The starting design is a nanobody that sits against the strands of a cupin type-2 domain-containing protein from an unclassified Bosea. All structures and binding outcomes described here are computational estimates, and none has been measured.

Target sequence: MTGGDGIAETTSSARVTGRVDVTATPESENSGLAARMTFHPGARTDWHTYPAGQTLLVIEGLGRAQRGDGAIEPMQPGDAIWFEPGERRWFGASPEHSIALLVLAESGSDDDVVWLESVDDADYHAN

Starting nanobody: QVQLQESGGGLVQAGGSLRLSCAASGSISSINFLGWYRQAPGKQRELVAAIYGRTRLIYANSVKGRFTISRDNAANTVYLQMNSLKPEDTAVYYCNVLDLVWKRPPLRYWGQGTQVTVSS

Predicted complex (target, then binder):
Amino acid sequence: MTGGDGIAETTSSARVTGRVDVTATPESENSGLAARMTFHPGARTDWHTYPAGQTLLVIEGLGRAQRGDGAIEPMQPGDAIWFEPGERRWFGASPEHSIALLVLAESGSDDDVVWLESVDDADYHAN
Amino acid sequence: QVQLQESGGGLVQAGGSLRLSCAASGSISSINFLGWYRQAPGKQRELVAAIYGRTRLIYANSVKGRFTISRDNAANTVYLQMNSLKPEDTAVYYCNVLDLVWKRPPLRYWGQGTQVTVSS
């Protein structure tokens, strides 16, 4: 599957499958406190945790996320998804549509992210 | 706890301009996210523009280069300057703020909305 092997484009603090563009970076800041991220179709983060609260705001597009052992949750424009401190999560685009997210964190930096396993295609498509 | 009131909507010809205002009942100087959403008939609500943190700006692709969001903390007011308006911008526009509460889900406040109608 040639299209499924897209080149990951990440910041030093993020690990992803597929293509992710950071389109609104705080050039004067060195933290991951806020980022605008665009995930191309099928792209997603690895599982990870963050030691502070984190909110995703969906600007545009369609996506999916998962926390803990829960079911995959769809994301659509206008949604706000809250992750508790230390909660395992991943998020990304839907299989056929990109998603643009505003990722808001209470405090901390990208270096505080604890990256875990990747999300393979079987788990990404699970329902 | 925070009440938001939008104003400045109305009827305008395509290519025209409007400036929306969102007056808050309390201080917005500490608010982490200040944004405008819109909802057209038969469509889902979408984010139009937002200010995050002190100075960061986000715009929907459909409005980049035409709309400008700003804030006046002394007046507790958020603005949306809308230029080069198109019929597709016709919608109810809502002001929204998100207060990131320490170790708790954020508090989210909405205004009542103001109608913008762009005629061709």

Residues are numbered sequentially along each chain, not by an antibody scheme. The binder's F33, Y52 and I58 cover a hydrophobic patch formed by target A34, L57, L102 and L104, while its R56 makes a salt bridge with target E29. In CDR3, P105 and P106 rest on target W82, and R108 hydrogen-bonds to the backbone of target G78.

Trial 1 makes the CDR3 mutation L98I, which performs about as well in silico as the start. Leucine only grazes target T55 and L104, whereas isoleucine leans on target L57. Exchanging these similar side chains brings no clear benefit, so L98 stays.

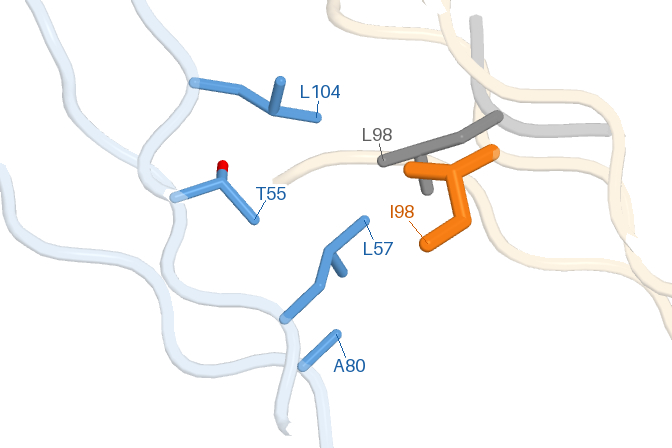
L98I is shown near target T55, L57 and L104, with the old side chain gray, the new one orange and target residues blue. Only one of the repeated predictions is pictured each time, with dashes for its possible hydrogen bonds; some don't hold up in repeat predictions, and the text doesn't count them.

Trial 2 combines Y52W with L98Y and underperforms the start. Y52 had fitted against target A34, L102 and L104, but the variant cannot be placed reliably. Crowding by the larger rings is possible, though there are no dependable new contacts to show it.

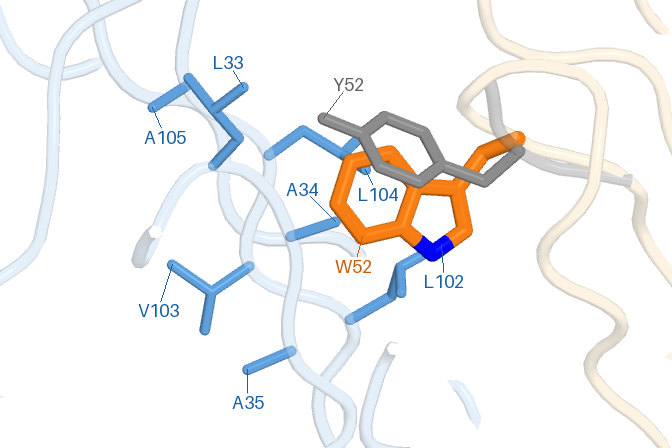
Y52W is laid onto the earlier design's pose, beside target A34, L102 and L104.

With I58E in CDR2, trial 3 outperforms the start in silico and becomes the current lead. Isoleucine touched target L102; glutamate instead lies along target R36 and I59 and forms a salt bridge with the arginine. The gain probably comes from matching a positive charge at the rim of the hydrophobic patch.

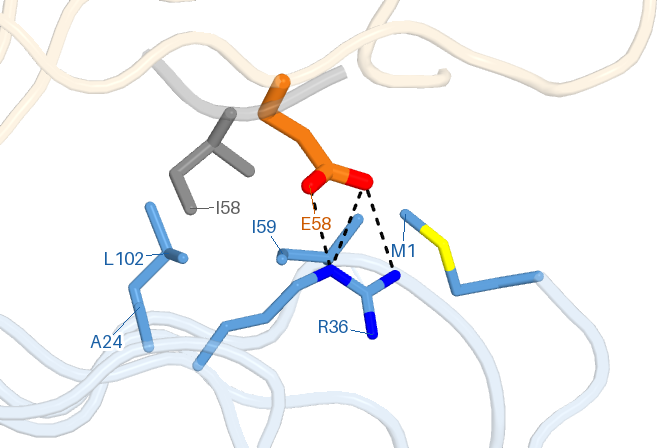
I58E appears with target R36, I59 and L102.

Trial 4 brings P105V, P106I and R108N into CDR3, and the variant underperforms the current lead. I106 still meets target W82 and N108 keeps the bond to target G78, but V105 loses hold of the tryptophan and the pose changes. The rigid prolines may help shape this loop, although no mutation is tested alone.

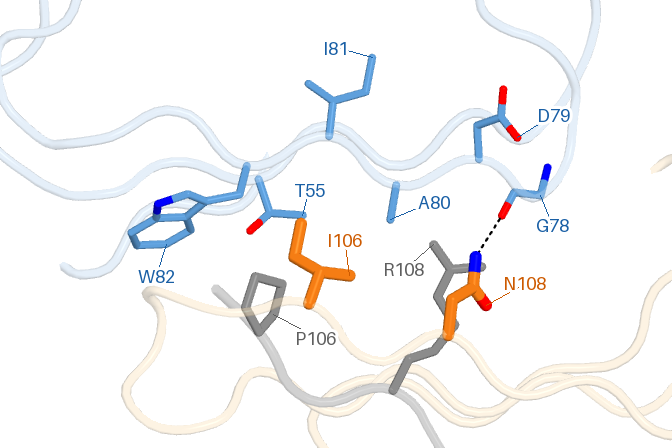
P106I and R108N are drawn with target G78, A80, I81 and W82.

The CDR1 mutation I31Y, in trial 5, outperforms the current lead computationally and is carried forward. Neither side chain makes a lasting contact with the target. The binder's L100 gains a contact with target E106, so the effect may be indirect, but the contacts offer no firm explanation.

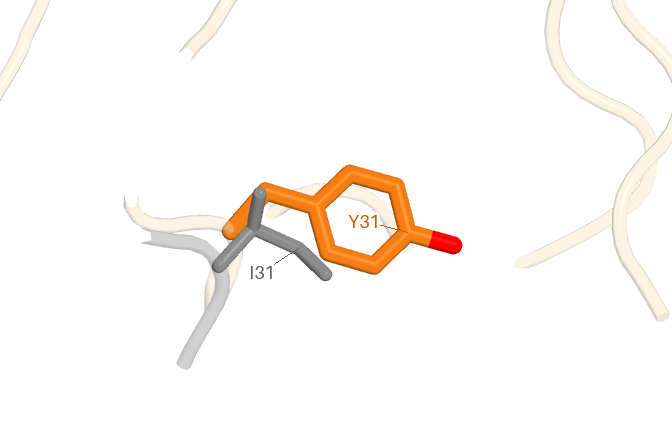
I31Y is shown with no target residue close enough to draw.

Trial 6 pairs F33Y with L100N and underperforms by a wide margin. Y33 keeps target L57 but loses target L102, and N100 gives up the leucine's contacts with target L104, A105 and E106 as the binder moves. Both mutations add polar groups beside target leucines, which plausibly makes burial less favorable.

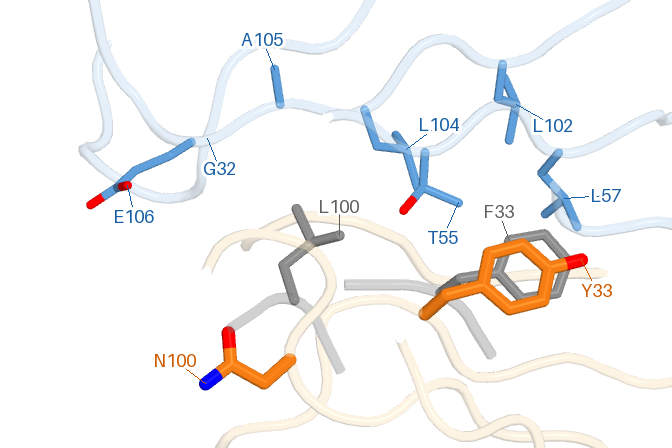
F33Y and L100N appear with target L57, L102, L104 and E106.

In trial 7, K103R and R108Q together outperform the current lead in silico, and both are kept. R103 stays against target A52 but leaves target P85, while Q108 preserves the bond to target G78, showing that this bond needs no positive charge. The binder settles differently, bringing framework Y37 and R45 to target P77 and framework Q44 to target L62. This broader footprint may explain the gain.

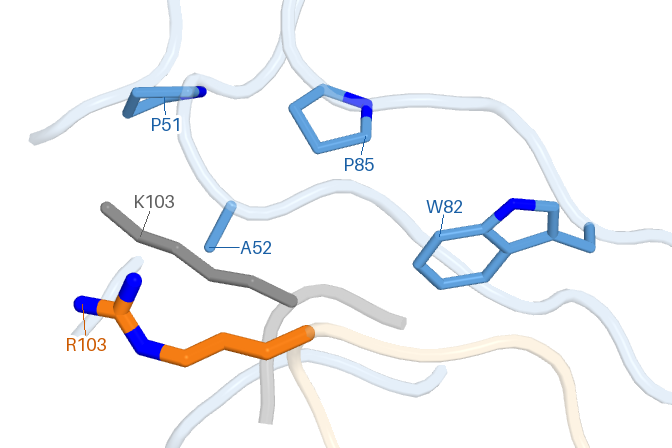
K103R is seen beside target A52, W82 and P85.

Trial 8 tests F33T, which roughly matches the current lead and is not adopted. Phenylalanine spans target L57 and L102, whereas threonine scarcely reaches the former. A new contact between the binder's R45 and target Q76 may compensate, or the ring may contribute less than its position suggests.

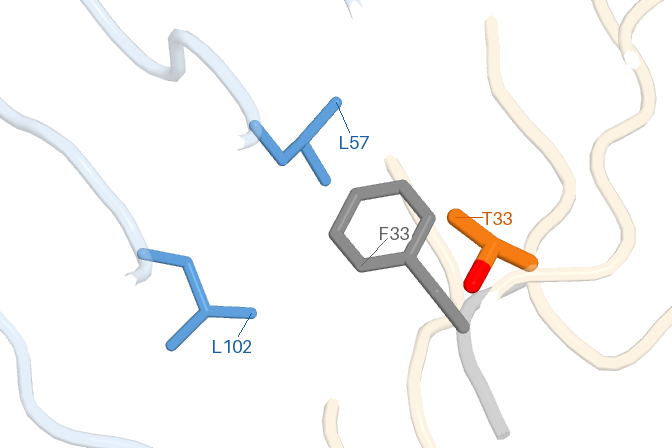
F33T is shown facing target L57 and L102.

N32S, in trial 9, leaves the computed performance essentially unchanged, so N32 remains. Asparagine only brushes target S31, and serine finds no stable partner. Contacts elsewhere are both gained and lost, consistent with a peripheral position that contributes little directly.

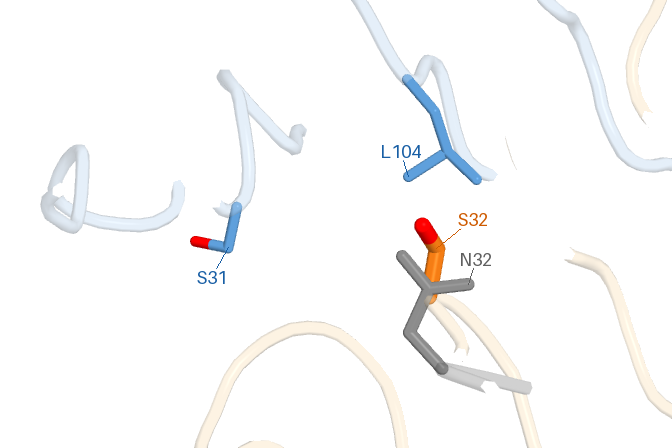
N32S is drawn near target S31 and L104.

Trial 10 joins N32S to the reversions E58I and R103K, and it underperforms the current lead. I58 returns to target L102 at the expense of the salt bridge with target R36. K103 regains a backbone hydrogen bond to target E106, but in the altered pose the binder's R45 loses its links to target P77 and D79. Since N32S alone is neutral and I58E alone helps, losing the glutamate is a likely contributor.

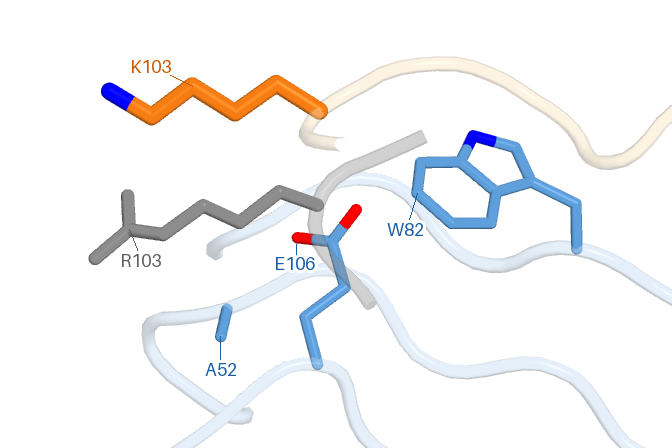
R103K appears with target A52, W82 and E106.

Trial 11, carrying R56G and P105L, underperforms in silico. Glycine removes the arginine's contact with target E29, while leucine still rests against target W82. The binder repositions, and its L98 parts from target L57. Both mutations loosen the backbone, so added flexibility may matter alongside the lost contacts.

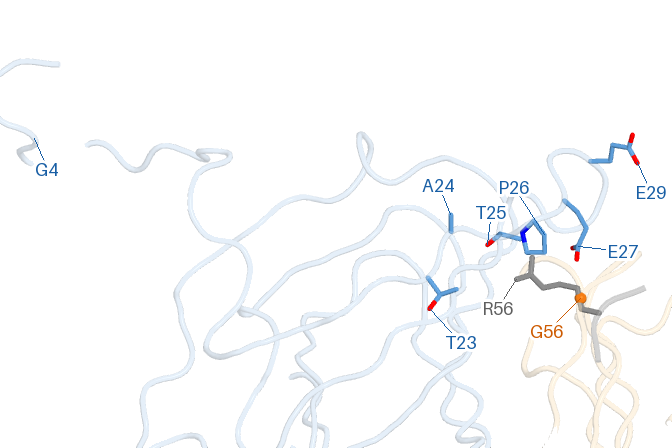
R56G is shown beside target T25, P26, E27 and E29.

In trial 12, Y52H performs on a par with the current lead and is set aside. Histidine retains the contact with target L102 but not that with target L33, and the binder's F33 slips off target L102. A smaller, more polar ring apparently suffices here.

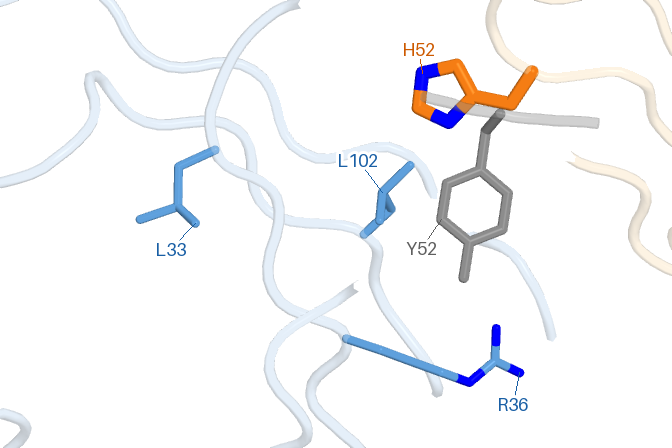
Y52H is drawn with target L33, R36 and L102.

Trial 13 introduces G53L, R54G and L100I, which outperform the current lead in silico and are all carried forward. Where glycine hardly met the target, L53 now lies against target G32 and L104. G54 gives up a backbone hydrogen bond to target E29, and I100 has only a light hold on target L104. In the new pose, framework Y37 bonds to the backbone of target V58, and the binder's L47 pairs backbone to backbone with target I59. Extra hydrophobic cover and bonding along this strand may outweigh the losses, but no single mutation can take the credit.

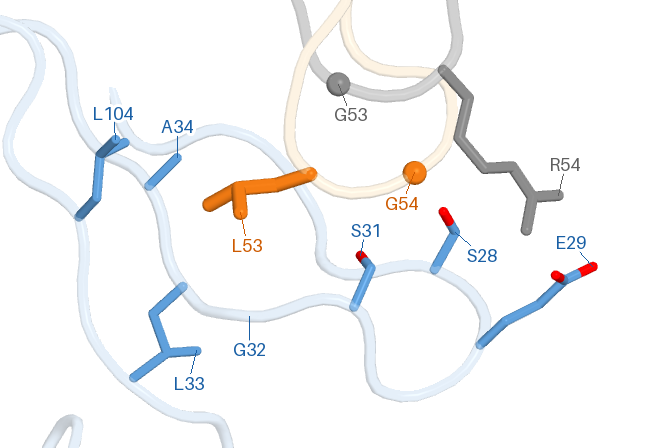
G53L and R54G appear with target E29, S31, G32 and L104.

F33W, in trial 14, underperforms the current lead. Tryptophan keeps target L57 and also reaches target L102, while framework Q44 loses target L62. The local contacts do not explain the decline; perhaps the bulkier ring disturbs how the framework sits.

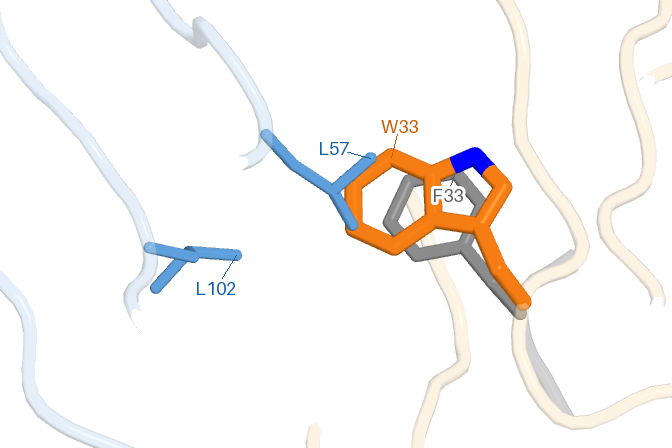
F33W is seen next to target L57 and L102.

Trial 15 combines L98Y and Q108N, and the pair underperforms computationally. Y98 keeps target L57, adds target A80 and bonds to the backbone of target G78, while the shorter N108 loses its own bond there. The binder's R56 also loses its bond to target P26. The tyrosine seems merely to replace an existing hydrogen bond while adding bulk.

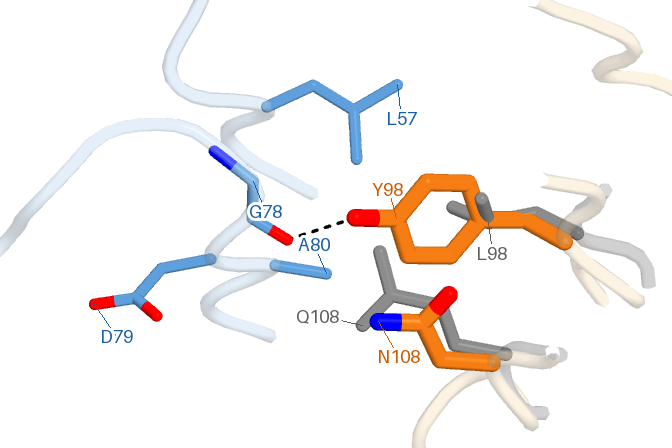
L98Y and Q108N are shown with target L57, G78 and A80.

With R104L, P105I and P106G, trial 16 underperforms heavily. In the current lead, the backbone of R104 hydrogen-bonds to target W82 and both prolines lie against that residue. None of the replacements keeps a stable target contact. Proline offers a nonpolar ring that suits an aromatic face and also stiffens the chain, so fit and loop shape are probably lost together.

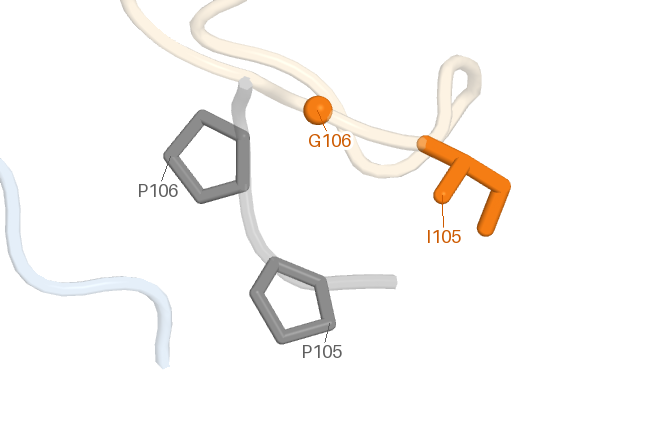
P105I and P106G are shown with the old binder laid onto the new pose and no target residue near enough to draw.

Trial 17 makes Y52G and R103T, and it underperforms the current lead by a large margin. Binder position 103 only skims target W82 before and after, but glycine abandons the tyrosine's contacts with target L102 and L104. The neighboring binder residues L53 and R56 lose contacts too. Removal of the ring is therefore the likelier cause, perhaps because it supports the rest of CDR2.

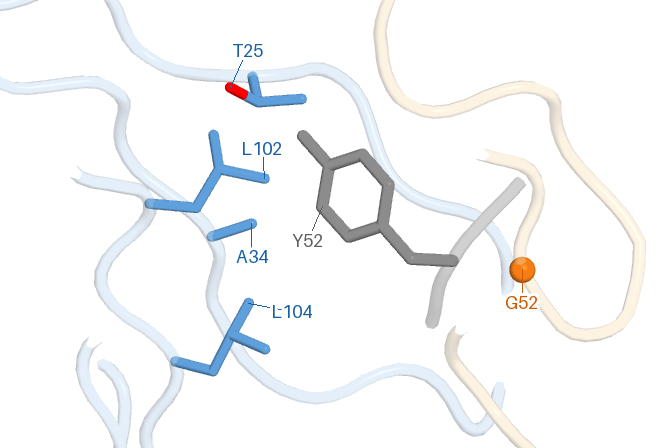
Y52G appears beside target A34, L102 and L104.

In trial 18, L53S, R56A and Q108T greatly underperform in silico. Serine makes only glancing contacts where leucine covered target G32 and L104. Alanine cannot reproduce the arginine's hydrogen bonds to target S31 and the backbone of target T25, P26 and G32, and threonine loses the bond to target G78. Several anchors go at once, so their shares of the loss cannot be separated.

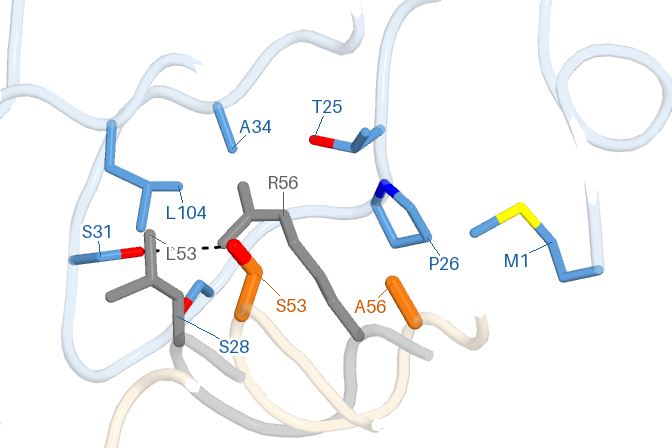
L53S and R56A are drawn with target T25, P26, S31 and L104.

The best design overall is the one from trial 13, which far outperforms the start in silico. It carries I31Y, G53L, R54G, I58E, L100I, K103R and R108Q, and its interface is predicted with confidence.

Final nanobody: QVQLQESGGGLVQAGGSLRLSCAASGSISSYNFLGWYRQAPGKQRELVAAIYLGTRLEYANSVKGRFTISRDNAANTVYLQMNSLKPEDTAVYYCNVLDIVWRRPPLQYWGQGTQVTVSS

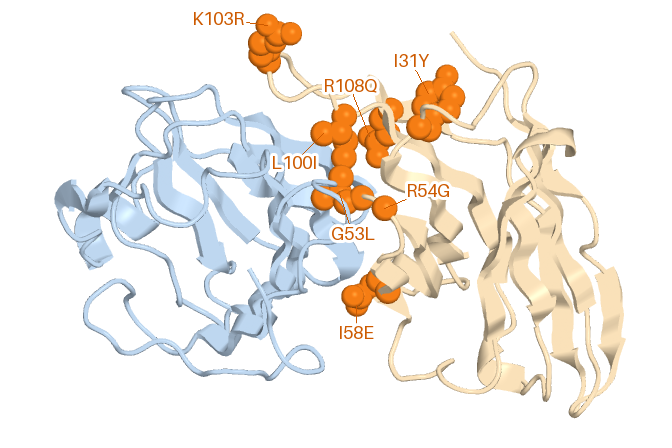
The final complex has the target in pale blue and the binder in pale orange, with side chains that differ from the start as orange spheres.

Against this target, the predictions favor a hydrophobic center with well-placed polar groups around it. A ring at binder position 52 and leucine at 53 cover the patch around target L102 and L104, while the binder's F33 and L98 meet target L57. At the rim, glutamate at 58 pairs with target R36, the clearest gain tied to a single contact. Arginine at 56 bonds to the target loop that includes P26, glutamine at 108 reaches the backbone of target G78, and prolines at 105 and 106 hold target W82. The framework's Y37, Q44 and L47 add hydrogen bonds to the backbone between target V58 and G61, and tyrosine at binder position 31 is favored for reasons the contacts leave unclear.

The predictions disfavor tryptophan at binder position 33, although threonine is tolerated there, as is histidine at 52. On the weaker evidence of combined mutations, they also argue against tyrosine at 33 or 98, tryptophan or glycine at 52, asparagine at 100, shortening the side chains at 53 and 56, and replacing the CDR3 prolines.